# Editing a nanobody against a FixG immunoglobulin-like domain

The binder covers a patch of beta strands and neighbouring loops where aromatic, aliphatic and charged side chains lie close together. The target is a FixG C-terminal immunoglobulin-like domain-containing protein from unclassified Candidatus Micrarchaeota, possibly just one domain of it.

Target sequence: MKIKYSHFPLSLRAFTRSELELTIEVENDDGQAYWIEADITLQNGLSLVPDSSLQKGRTRLGIVKEGEIKSKKLKIFSKTDPGEYKITLAVYAFDRDAVIANRQDKEITLRSERL

Starting nanobody: QVQLQESGGGLVQPGGSLRLSCAASGDTSRIAIVGWYRQAPGHQRELVAVKSGRRYTDYTESVKGRFTISRDNARKMVYLQMNSLKPEDTAVYYCNARVARRVDGFPDFDDYWGQGTQVTVSS

The two are predicted to dock like this:
């Protein structure tokens, strides 16, 4: 299981409310289909909702067949001082028996900068 | 419909041990995944340990080799054995269970949480 991520914009704008789009891509290079989901944890200053109140969530990429690539886009809201802010992804692959076949963590560091 | 209740938290000196217990009740037969999470003041809740099926276990890096998750299906218990405790292990520890909802295709899950138990490691 190969995991890629990207985000736009490349950096956060400090002191103002702003938005970032995170894309999570999963390639299933294993010999069987999986149910894929990701748990997302945001550092304070980032949120899954506009009012800054939600730092944890789960997104589901669904069934990813052998050799298939799926992606999911998430909107992340920010109100930050200058510095570094972390997003943690825990990506789970489940087989048909609801057993975890694979789990990977990714840490994404965002910079917040003054314009 | 699963209810979880943690116990076994407390105050311990660095290097000490604790065993956390999580009693599950209700419809426990469909619990597919069990886990322990922790939350220190000013921090986000983080995964500590997860167990799925008979063979899959995983741990956050800072506890590998010191903590062991186990499950006793007959007693409907989930355990976290914590050895070589450090001050940075101080947190509220939460039991988690994920219950599979679909059996005719790929799974979907409902999450259940306990109310937490305090672990304090003080020098």
């Amino acid at each position: 299981m190969k995991i890629k991520y990207s985000h736009f914009p490349l950096s956060l704008r400090a002191f103002t409310r702003s938005e970032l789009e995170l894309t999570i891509e999963v390639e299933n290079d294993d010999g069987q289909a999986y149910w894929i989901e990701a748990d997302i944890t945001l550092q304070n200053g980032l949120s899954l909702v506009p009012d800054s109140s939600l730092q944890k969530g789960r997104t589901r990429l669904g069934i990813v067949k052998e050799g298939e690539i799926k992606s999911k886009k998430l909107k992340i809201f920010s109100k930050t001082d200058p510095g570094e802010y972390k997003i943690t992804l825990a990506v789970y692959a489940f087989d048909r028996d609801a057993v975890i076949a694979n789990r990977q963590d990714k840490e994404i560091t965002l910079r917040s900068e003054r314009l | 419909q699963v209810q979880l209740q943690e116990s076994g938290g407390g105050l311990v000196q660095p290097g000490g041990s604790l065993r956390l217990s999580c009693a599950a009740s209700g419809d426990t037969s469909r619990i597919a995944i069990v886990g322990w999470y922790r939350q220190a003041p000013g921090h986000q809740r983080e995964l500590v340990a997860v167990k799925s099926g008979r063979r899959y276990t995983d741990y956050t890096e800072s506890v590998k080799g010191r903590f062991t998750i186990s499950r006793d299906n007959a007693r409907k218990m989930v355990y976290l054995q914590m050895n070589s405790l450090k001050p940075e292990d101080t947190a509220v520890y939460y039991c988690n269970a994920r219950v599979a909802r679909r059996v005719d295709g790929f799974p979907d899950f409902d999450d259940y949480w306990g109310q937490g138990t305090q672990v304090t490691v003080s020098s």

All structures and binding changes here are computed, not measured: they reflect how a structure prediction model rates each variant's interface. Numbering runs sequentially along each chain, with no antibody scheme, and residues are the binder's unless marked as the target's. Each variant is built on and compared with the reference, the best design so far, initially the starting nanobody.

## Ala100Leu/Val103Ala

In CDR3, Ala100 grazes target Ala98, and Val103 has no steady contact. What follows from enlarging one and trimming the other?

Result: Binding is predicted to weaken sharply, and the model finds no reliable pose. The sparse original contacts do not explain this.

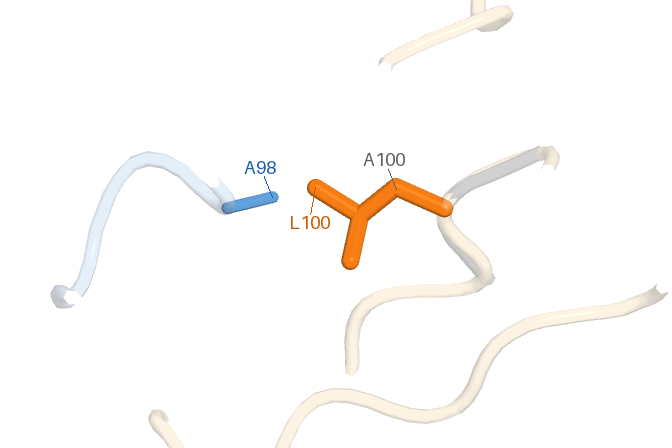
Ala100Leu beside target Ala98, with the old side chain gray, the new one orange and target residues blue. Each close-up shows one of several predicted models, with close polar atoms joined by dashes; the description keeps to bonds found in a majority of the models.

## Ser52Phe/Phe106Ser

Ser52 in CDR2 rests on target Ile100 and hydrogen-bonds to its backbone. Phe106 in CDR3 lies against target Ala33, Tyr34, Trp35, Ile63, Asp95 and Arg96. Can they trade side chains?

Result: The variant falls far behind in the prediction, with no dependable placement. Phenylalanine lacks the hydrogen-bonding hydroxyl and serine cannot cover a broad patch, so either edit could be responsible.

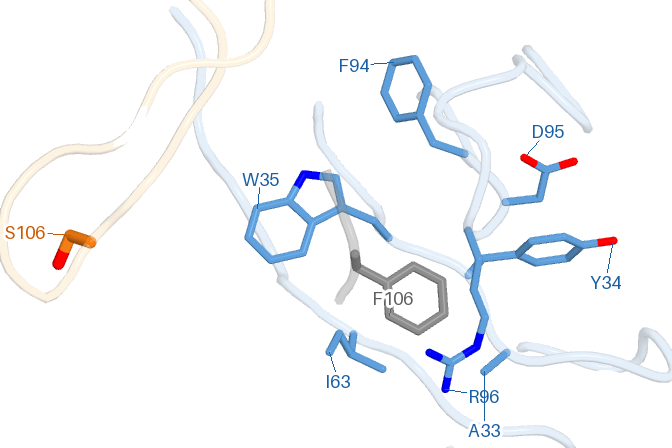
Phe106Ser with target Ala33, Tyr34, Trp35, Ile63 and Arg96 among the surrounding residues.

## Arg98Gly/Ala100Arg

Arg98 in CDR3 forms a salt bridge with target Glu37, though it also sits near the positive target Arg58. Ala100 just brushes target Ala98. Can the arginine move along the loop?

Result: By the model, this variant is much less likely to bind, and its pose is uncertain. The relocated charge may be unable to reach the glutamate.

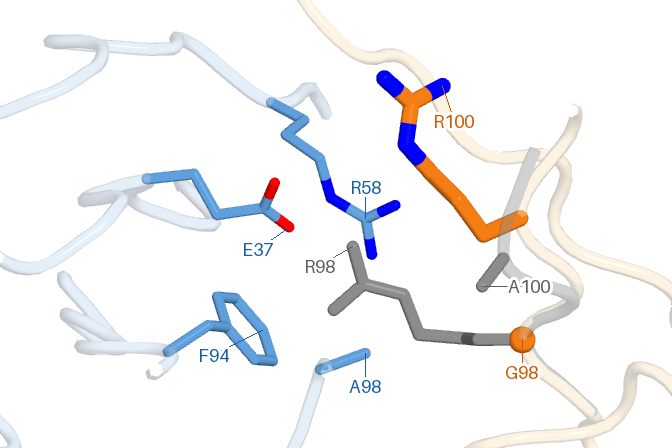
Arg98Gly/Ala100Arg near target Glu37, Arg58, Phe94 and Ala98.

## Ile33Val/Phe109Trp

Ile33 in CDR1 contacts target Phe94 and Ile100, while Phe109 in CDR3 meets target Phe94 and Ala98. How does resizing both affect the fit?

Result: The modelled interface deteriorates severely, leaving no credible pose. Both edits preserve hydrophobicity, so shape may matter around target Phe94.

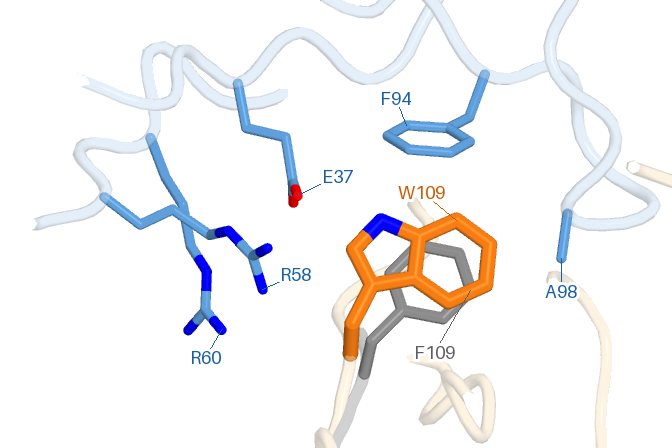
Phe109Trp with target Glu37, Arg58, Arg60, Phe94 and Ala98.

## Arg98Phe/Pro107Asp

Arg98 pairs with target Glu37, and Pro107 in CDR3 sits against target Ala98. What do a ring and an acid do here?

Result: Predicted binding drops steeply, and the model cannot place the binder with confidence. Losing the salt bridge or the proline's backbone restraint could account for it.

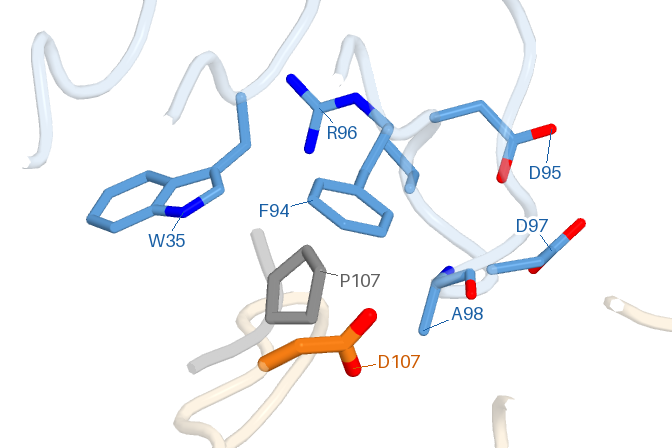
Pro107Asp near target Trp35, Phe94 and Ala98.

## Ser52Leu/Tyr56Trp

Ser52 and Tyr56, both in CDR2, touch target Ile100, the serine also bonding to its backbone. Does more hydrophobic bulk suit this spot?

Result: The pair comes out far behind in the prediction, without a settled pose. Leucine cannot supply the side-chain hydrogen bond, and tryptophan may crowd the target loop.

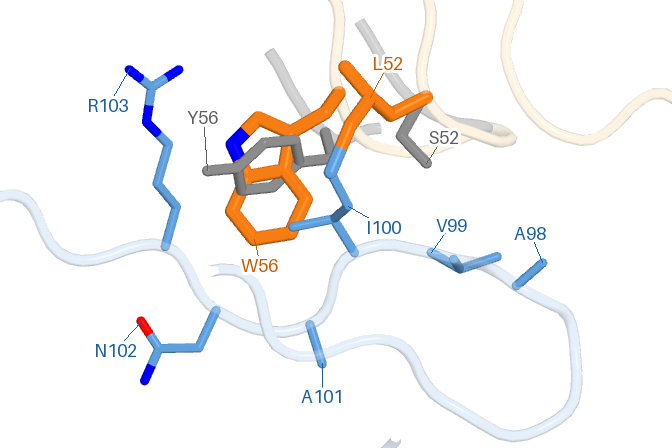
Ser52Leu/Tyr56Trp beside the target stretch from Ala98 to Arg103.

## Ser52Asn/Arg102Phe

Ser52 hydrogen-bonds to the backbone of target Ile100, whereas Arg102 in CDR3 has no lasting partner. What changes with an amide and an aromatic ring?

Result: The edits are predicted to strengthen binding, and this variant becomes the reference. Asn52 bonds to the backbone of both target Ala98 and Ile100, and Phe102 settles against target Ala98. Pro107 and Asp108 gain contact with target Trp35, while Phe106 loses target Asp95. The added hydrogen bond and packing may both help, but their shares are unknown.

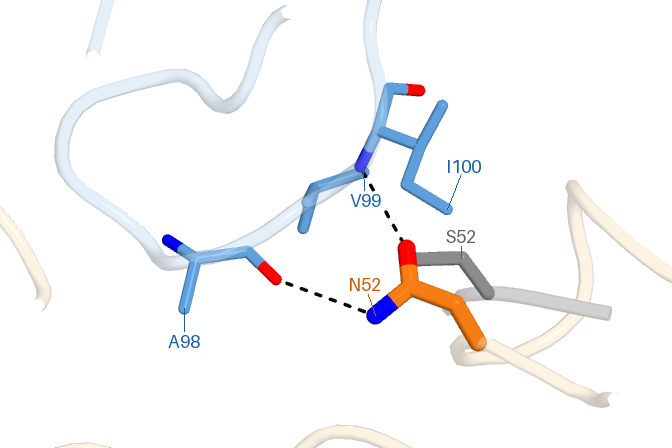
Ser52Asn with target Ala98, Val99 and Ile100.

## Arg98Pro/Phe106Leu

Arg98 bridges to target Glu37 and leans on target Arg58. Phe106 now covers target Ala33, Tyr34, Ile63 and Arg96. Can aliphatic residues do these jobs?

Result: The modelled interface deteriorates badly, and no convincing pose emerges. Proline removes the charge and constrains the backbone, while leucine probably covers less than the ring.

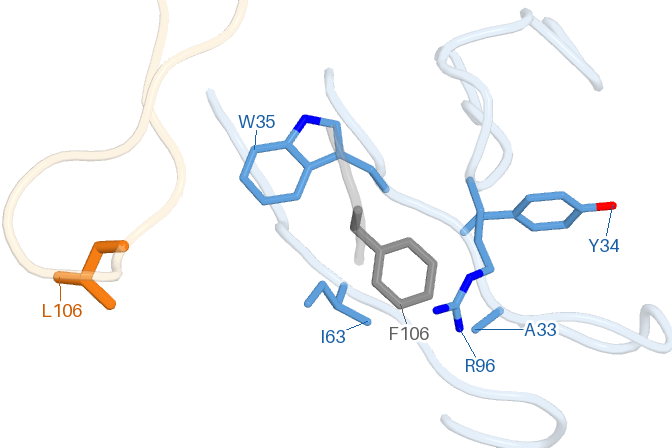
Phe106Leu among target Ala33, Tyr34, Trp35, Ile63 and Arg96.

## Arg55Ser/Asp108Asn

Arg55 in CDR2 skims target Val99. Asp108 in CDR3 touches target Trp35 and forms a salt bridge with target Arg60, but lies near the negative target Glu37. What if both lose their charge?

Result: The model rates binding as much less likely and offers no trustworthy pose. The lost salt bridge is a plausible cause, though the serine may contribute.

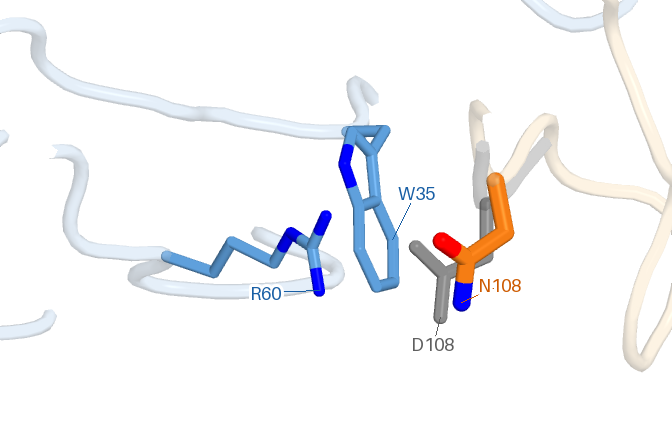
Asp108Asn beside target Trp35 and Arg60.

## Val50Leu/Asp58Phe

In CDR2, Val50 makes no consistent contact, and Asp58 forms a salt bridge with target Arg103. How do two larger, nonpolar side chains fare?

Result: The modelled interface improves, giving a new reference that also keeps Asn52 and Phe102. Phe58 lies against target Arg103, and Leu50 lightly touches target Tyr92, Ile100 and Arg103. Framework Gln44 regains a hydrogen bond to target Asn44, seen in the starting design. Aromatic rings can pack well against arginine, which may make up for the salt bridge, although neither edit is tested alone.

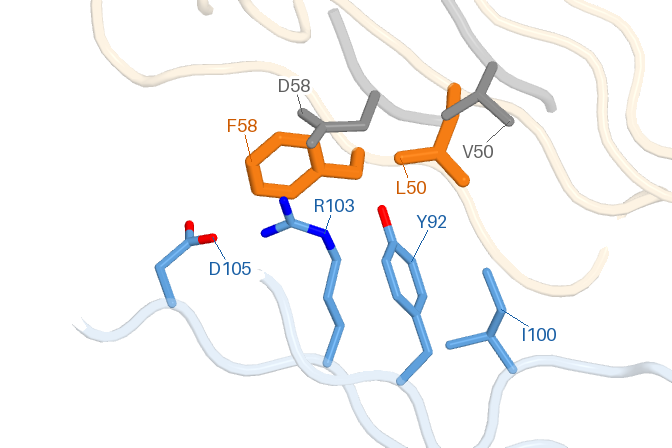
Val50Leu/Asp58Phe with target Tyr92, Ile100, Arg103 and Asp105.

## Arg55Tyr/Phe106Tyr

Arg55 now rests on target Val99, and Phe106 on target Ala33, Tyr34, Trp35, Ile63 and Arg96. What does tyrosine do at each site?

Result: Predicted binding is essentially unchanged, so the reference stays. Tyr55 still meets target Val99, while Tyr106 keeps only target Trp35 and Ile63. An aromatic ring against those two may be sufficient.

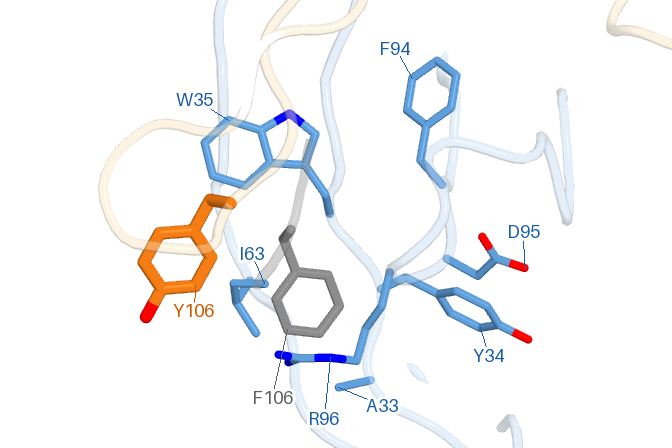
Phe106Tyr with target Trp35, Ile63 and neighbouring residues.

## Tyr56Phe/Asp108Val

Tyr56 contacts target Ile100 and Arg103, and Asp108 contacts target Trp35 and pairs with target Arg60. What is the effect of removing their polar groups?

Result: This variant comes out behind in the prediction. Phe56 keeps both contacts, but Val108 retains only target Trp35, and Arg98 switches its salt bridge from target Glu37 to target Asp39. The disturbed charge pairing seems a likelier cause than the missing hydroxyl.

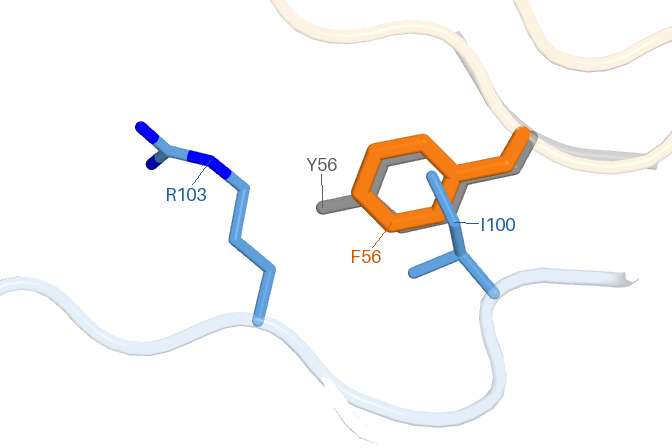
Tyr56Phe against target Ile100 and Arg103.

## Ile33Arg/Phe102Leu

Ile33 sits on target Phe94 and Ile100, and Phe102 on target Asp97 and Ala98. How are a positive charge and an aliphatic side chain received?

Result: A large weakening is predicted, with the binder's position unresolved. Arginine would put a charge against hydrophobic residues, and leucine may not replace the ring's packing.

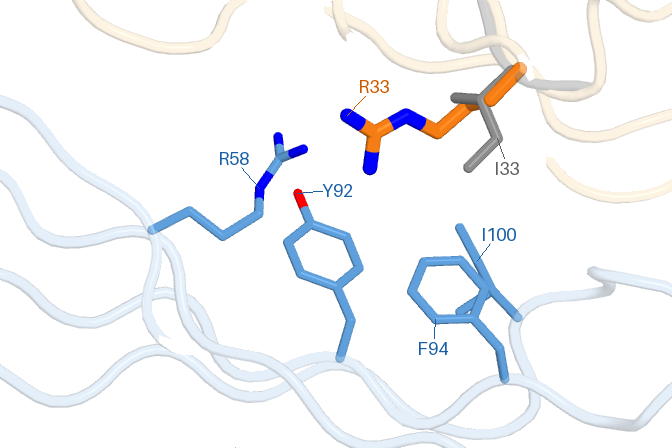
Ile33Arg near target Arg58, Tyr92, Phe94 and Ile100.

## Phe102His/Pro107Trp

Phe102 touches target Asp97 and Ala98. Pro107 nestles against target Trp35, Phe94 and Ala98, and a backbone hydrogen bond links it to that tryptophan. Do different rings serve here?

Result: The variant is far less likely to bind, by the model, and lacks a reliable pose. Tryptophan may not fit the proline's niche, and histidine makes the other contact more polar.

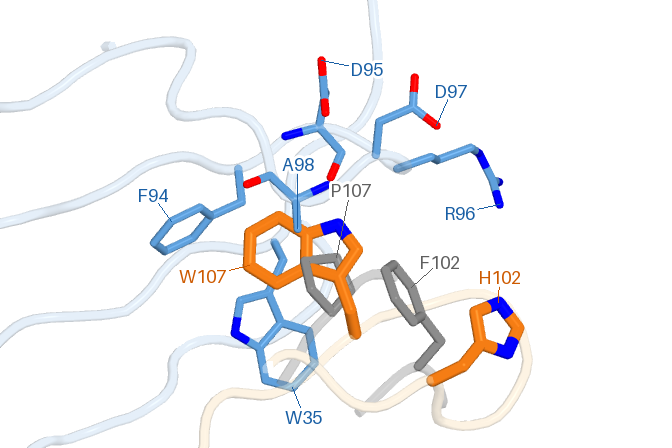
Phe102His/Pro107Trp with target Trp35 and the stretch from Phe94 to Ala98.

## Arg98Trp/Phe106Met

Arg98 pairs with target Glu37 near target Arg58, and Phe106 spans the patch around target Trp35 and Ile63. What do tryptophan and methionine offer?

Result: The prediction puts this pair far behind, with no firm placement. Every Arg98 replacement has accompanied a large predicted loss, as has every nonaromatic residue at 106, though always alongside another edit.

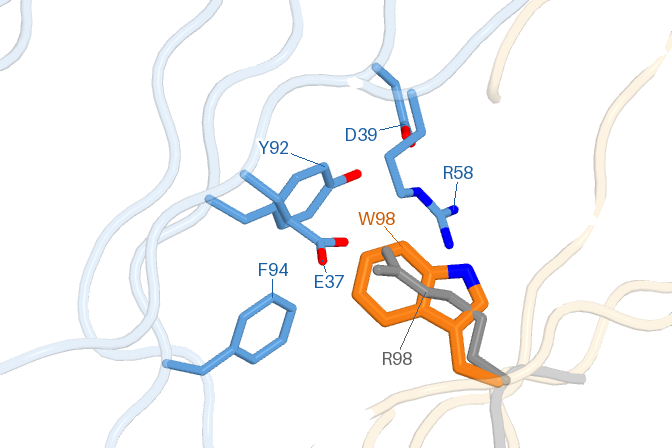
Arg98Trp near target Glu37, Asp39, Arg58, Tyr92 and Phe94.

## Asn52Lys/Pro107Ala

Asn52 bonds to the backbone of target Ala98 and Ile100, and Pro107 fits against target Trp35, Phe94 and Ala98. What happens when one grows and the other shrinks?

Result: The modelled interface worsens greatly, and the pose becomes uncertain. Lysine may be too long for those backbone bonds, and alanine lacks proline's rigidity.

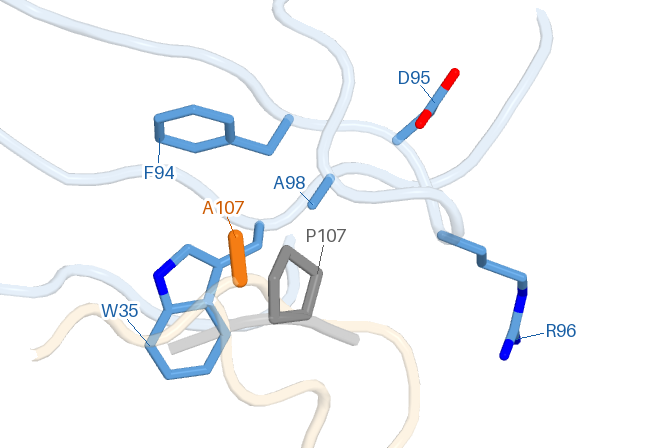
Pro107Ala with target Trp35, Phe94, Asp95, Arg96 and Ala98.

## Pro107Leu/Asp108Phe

Both original residues touch target Trp35, and Asp108 also pairs with target Arg60. Does a bulkier hydrophobic pair suit this surface?

Result: These edits are predicted to weaken binding heavily, and no dependable pose appears. They remove both a backbone restraint and a salt bridge, and either loss could matter.

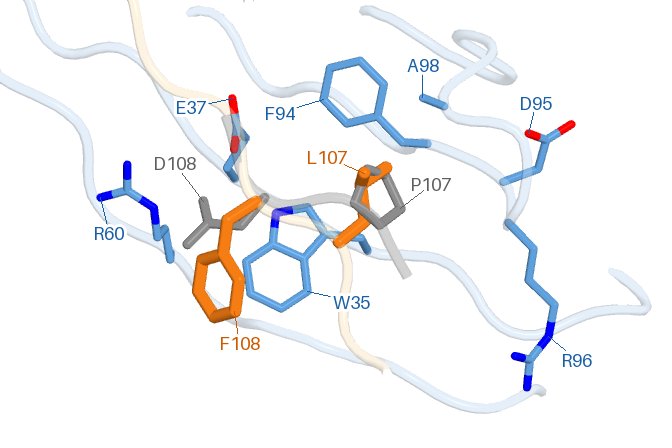
Pro107Leu/Asp108Phe near target Trp35, Glu37, Arg60 and Phe94.

## Tyr56Arg/Phe109Met

Tyr56 lies against target Ile100 and Arg103, and Phe109 against target Phe94 and Ala98. Can flexible side chains stand in for the rings?

Result: Binding becomes much less likely by the model, which settles on no clear pose. Arg56 might repel target Arg103, and methionine may fit target Phe94 less snugly.

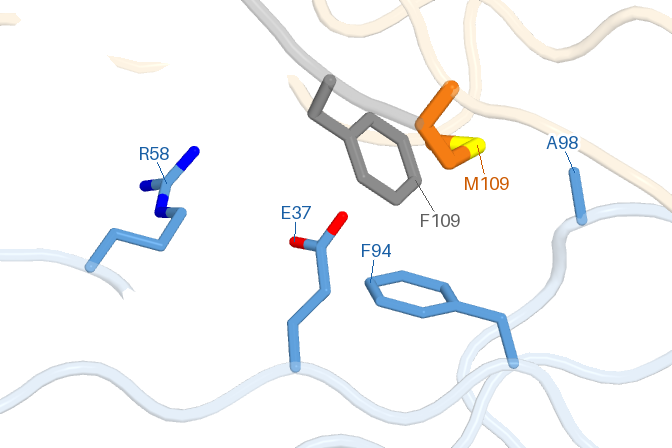
Phe109Met with target Glu37, Arg58, Phe94 and Ala98.

## The best design

The best design carries Val50Leu/Ser52Asn/Asp58Phe/Arg102Phe. It comes out far ahead of the starting nanobody in the prediction, although its modelled interface is only moderately confident.

Final nanobody: QVQLQESGGGLVQPGGSLRLSCAASGDTSRIAIVGWYRQAPGHQRELVALKNGRRYTFYTESVKGRFTISRDNARKMVYLQMNSLKPEDTAVYYCNARVARFVDGFPDFDDYWGQGTQVTVSS

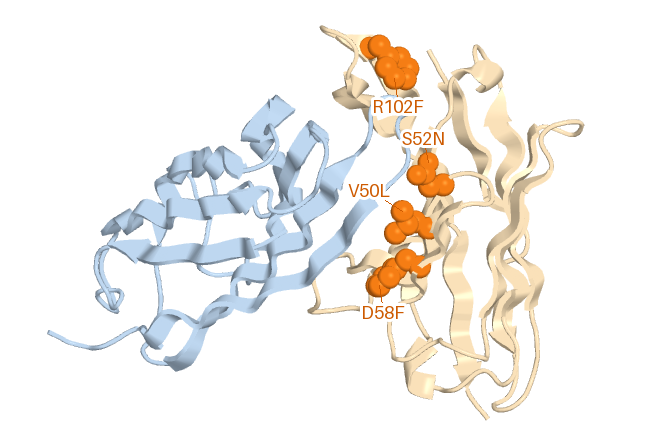
The whole final complex, with the target pale blue, the binder pale orange and the changed side chains as orange spheres.

## What this target wants from a binder

Because the edits come in pairs, preferences at single positions are inferences. The predictions favor close nonpolar packing around target Trp35, Phe94, Ala98 and Ile100, supplied by Ile33, Phe102, Pro107, Phe109 and aromatic rings at 56 and 106. Position 52 appears to need a compact hydrogen-bonding side chain, preferably asparagine, to meet the target's backbone. Beside target Arg103, the predictions favor Phe58 with Leu50 over the original aspartate and valine.

They also favor keeping Arg98 opposite target Glu37 and Asp108 opposite target Arg60. Asp111 pairs with target Arg58, and framework Gln44 and Arg45 add hydrogen bonds, but these three are never varied.

By the model, the things to avoid are neutralizing 98 or 108, replacing Pro107, putting long or hydrophobic residues at 52, dropping the aromatic ring at 106, and changing the side chains that flank target Phe94.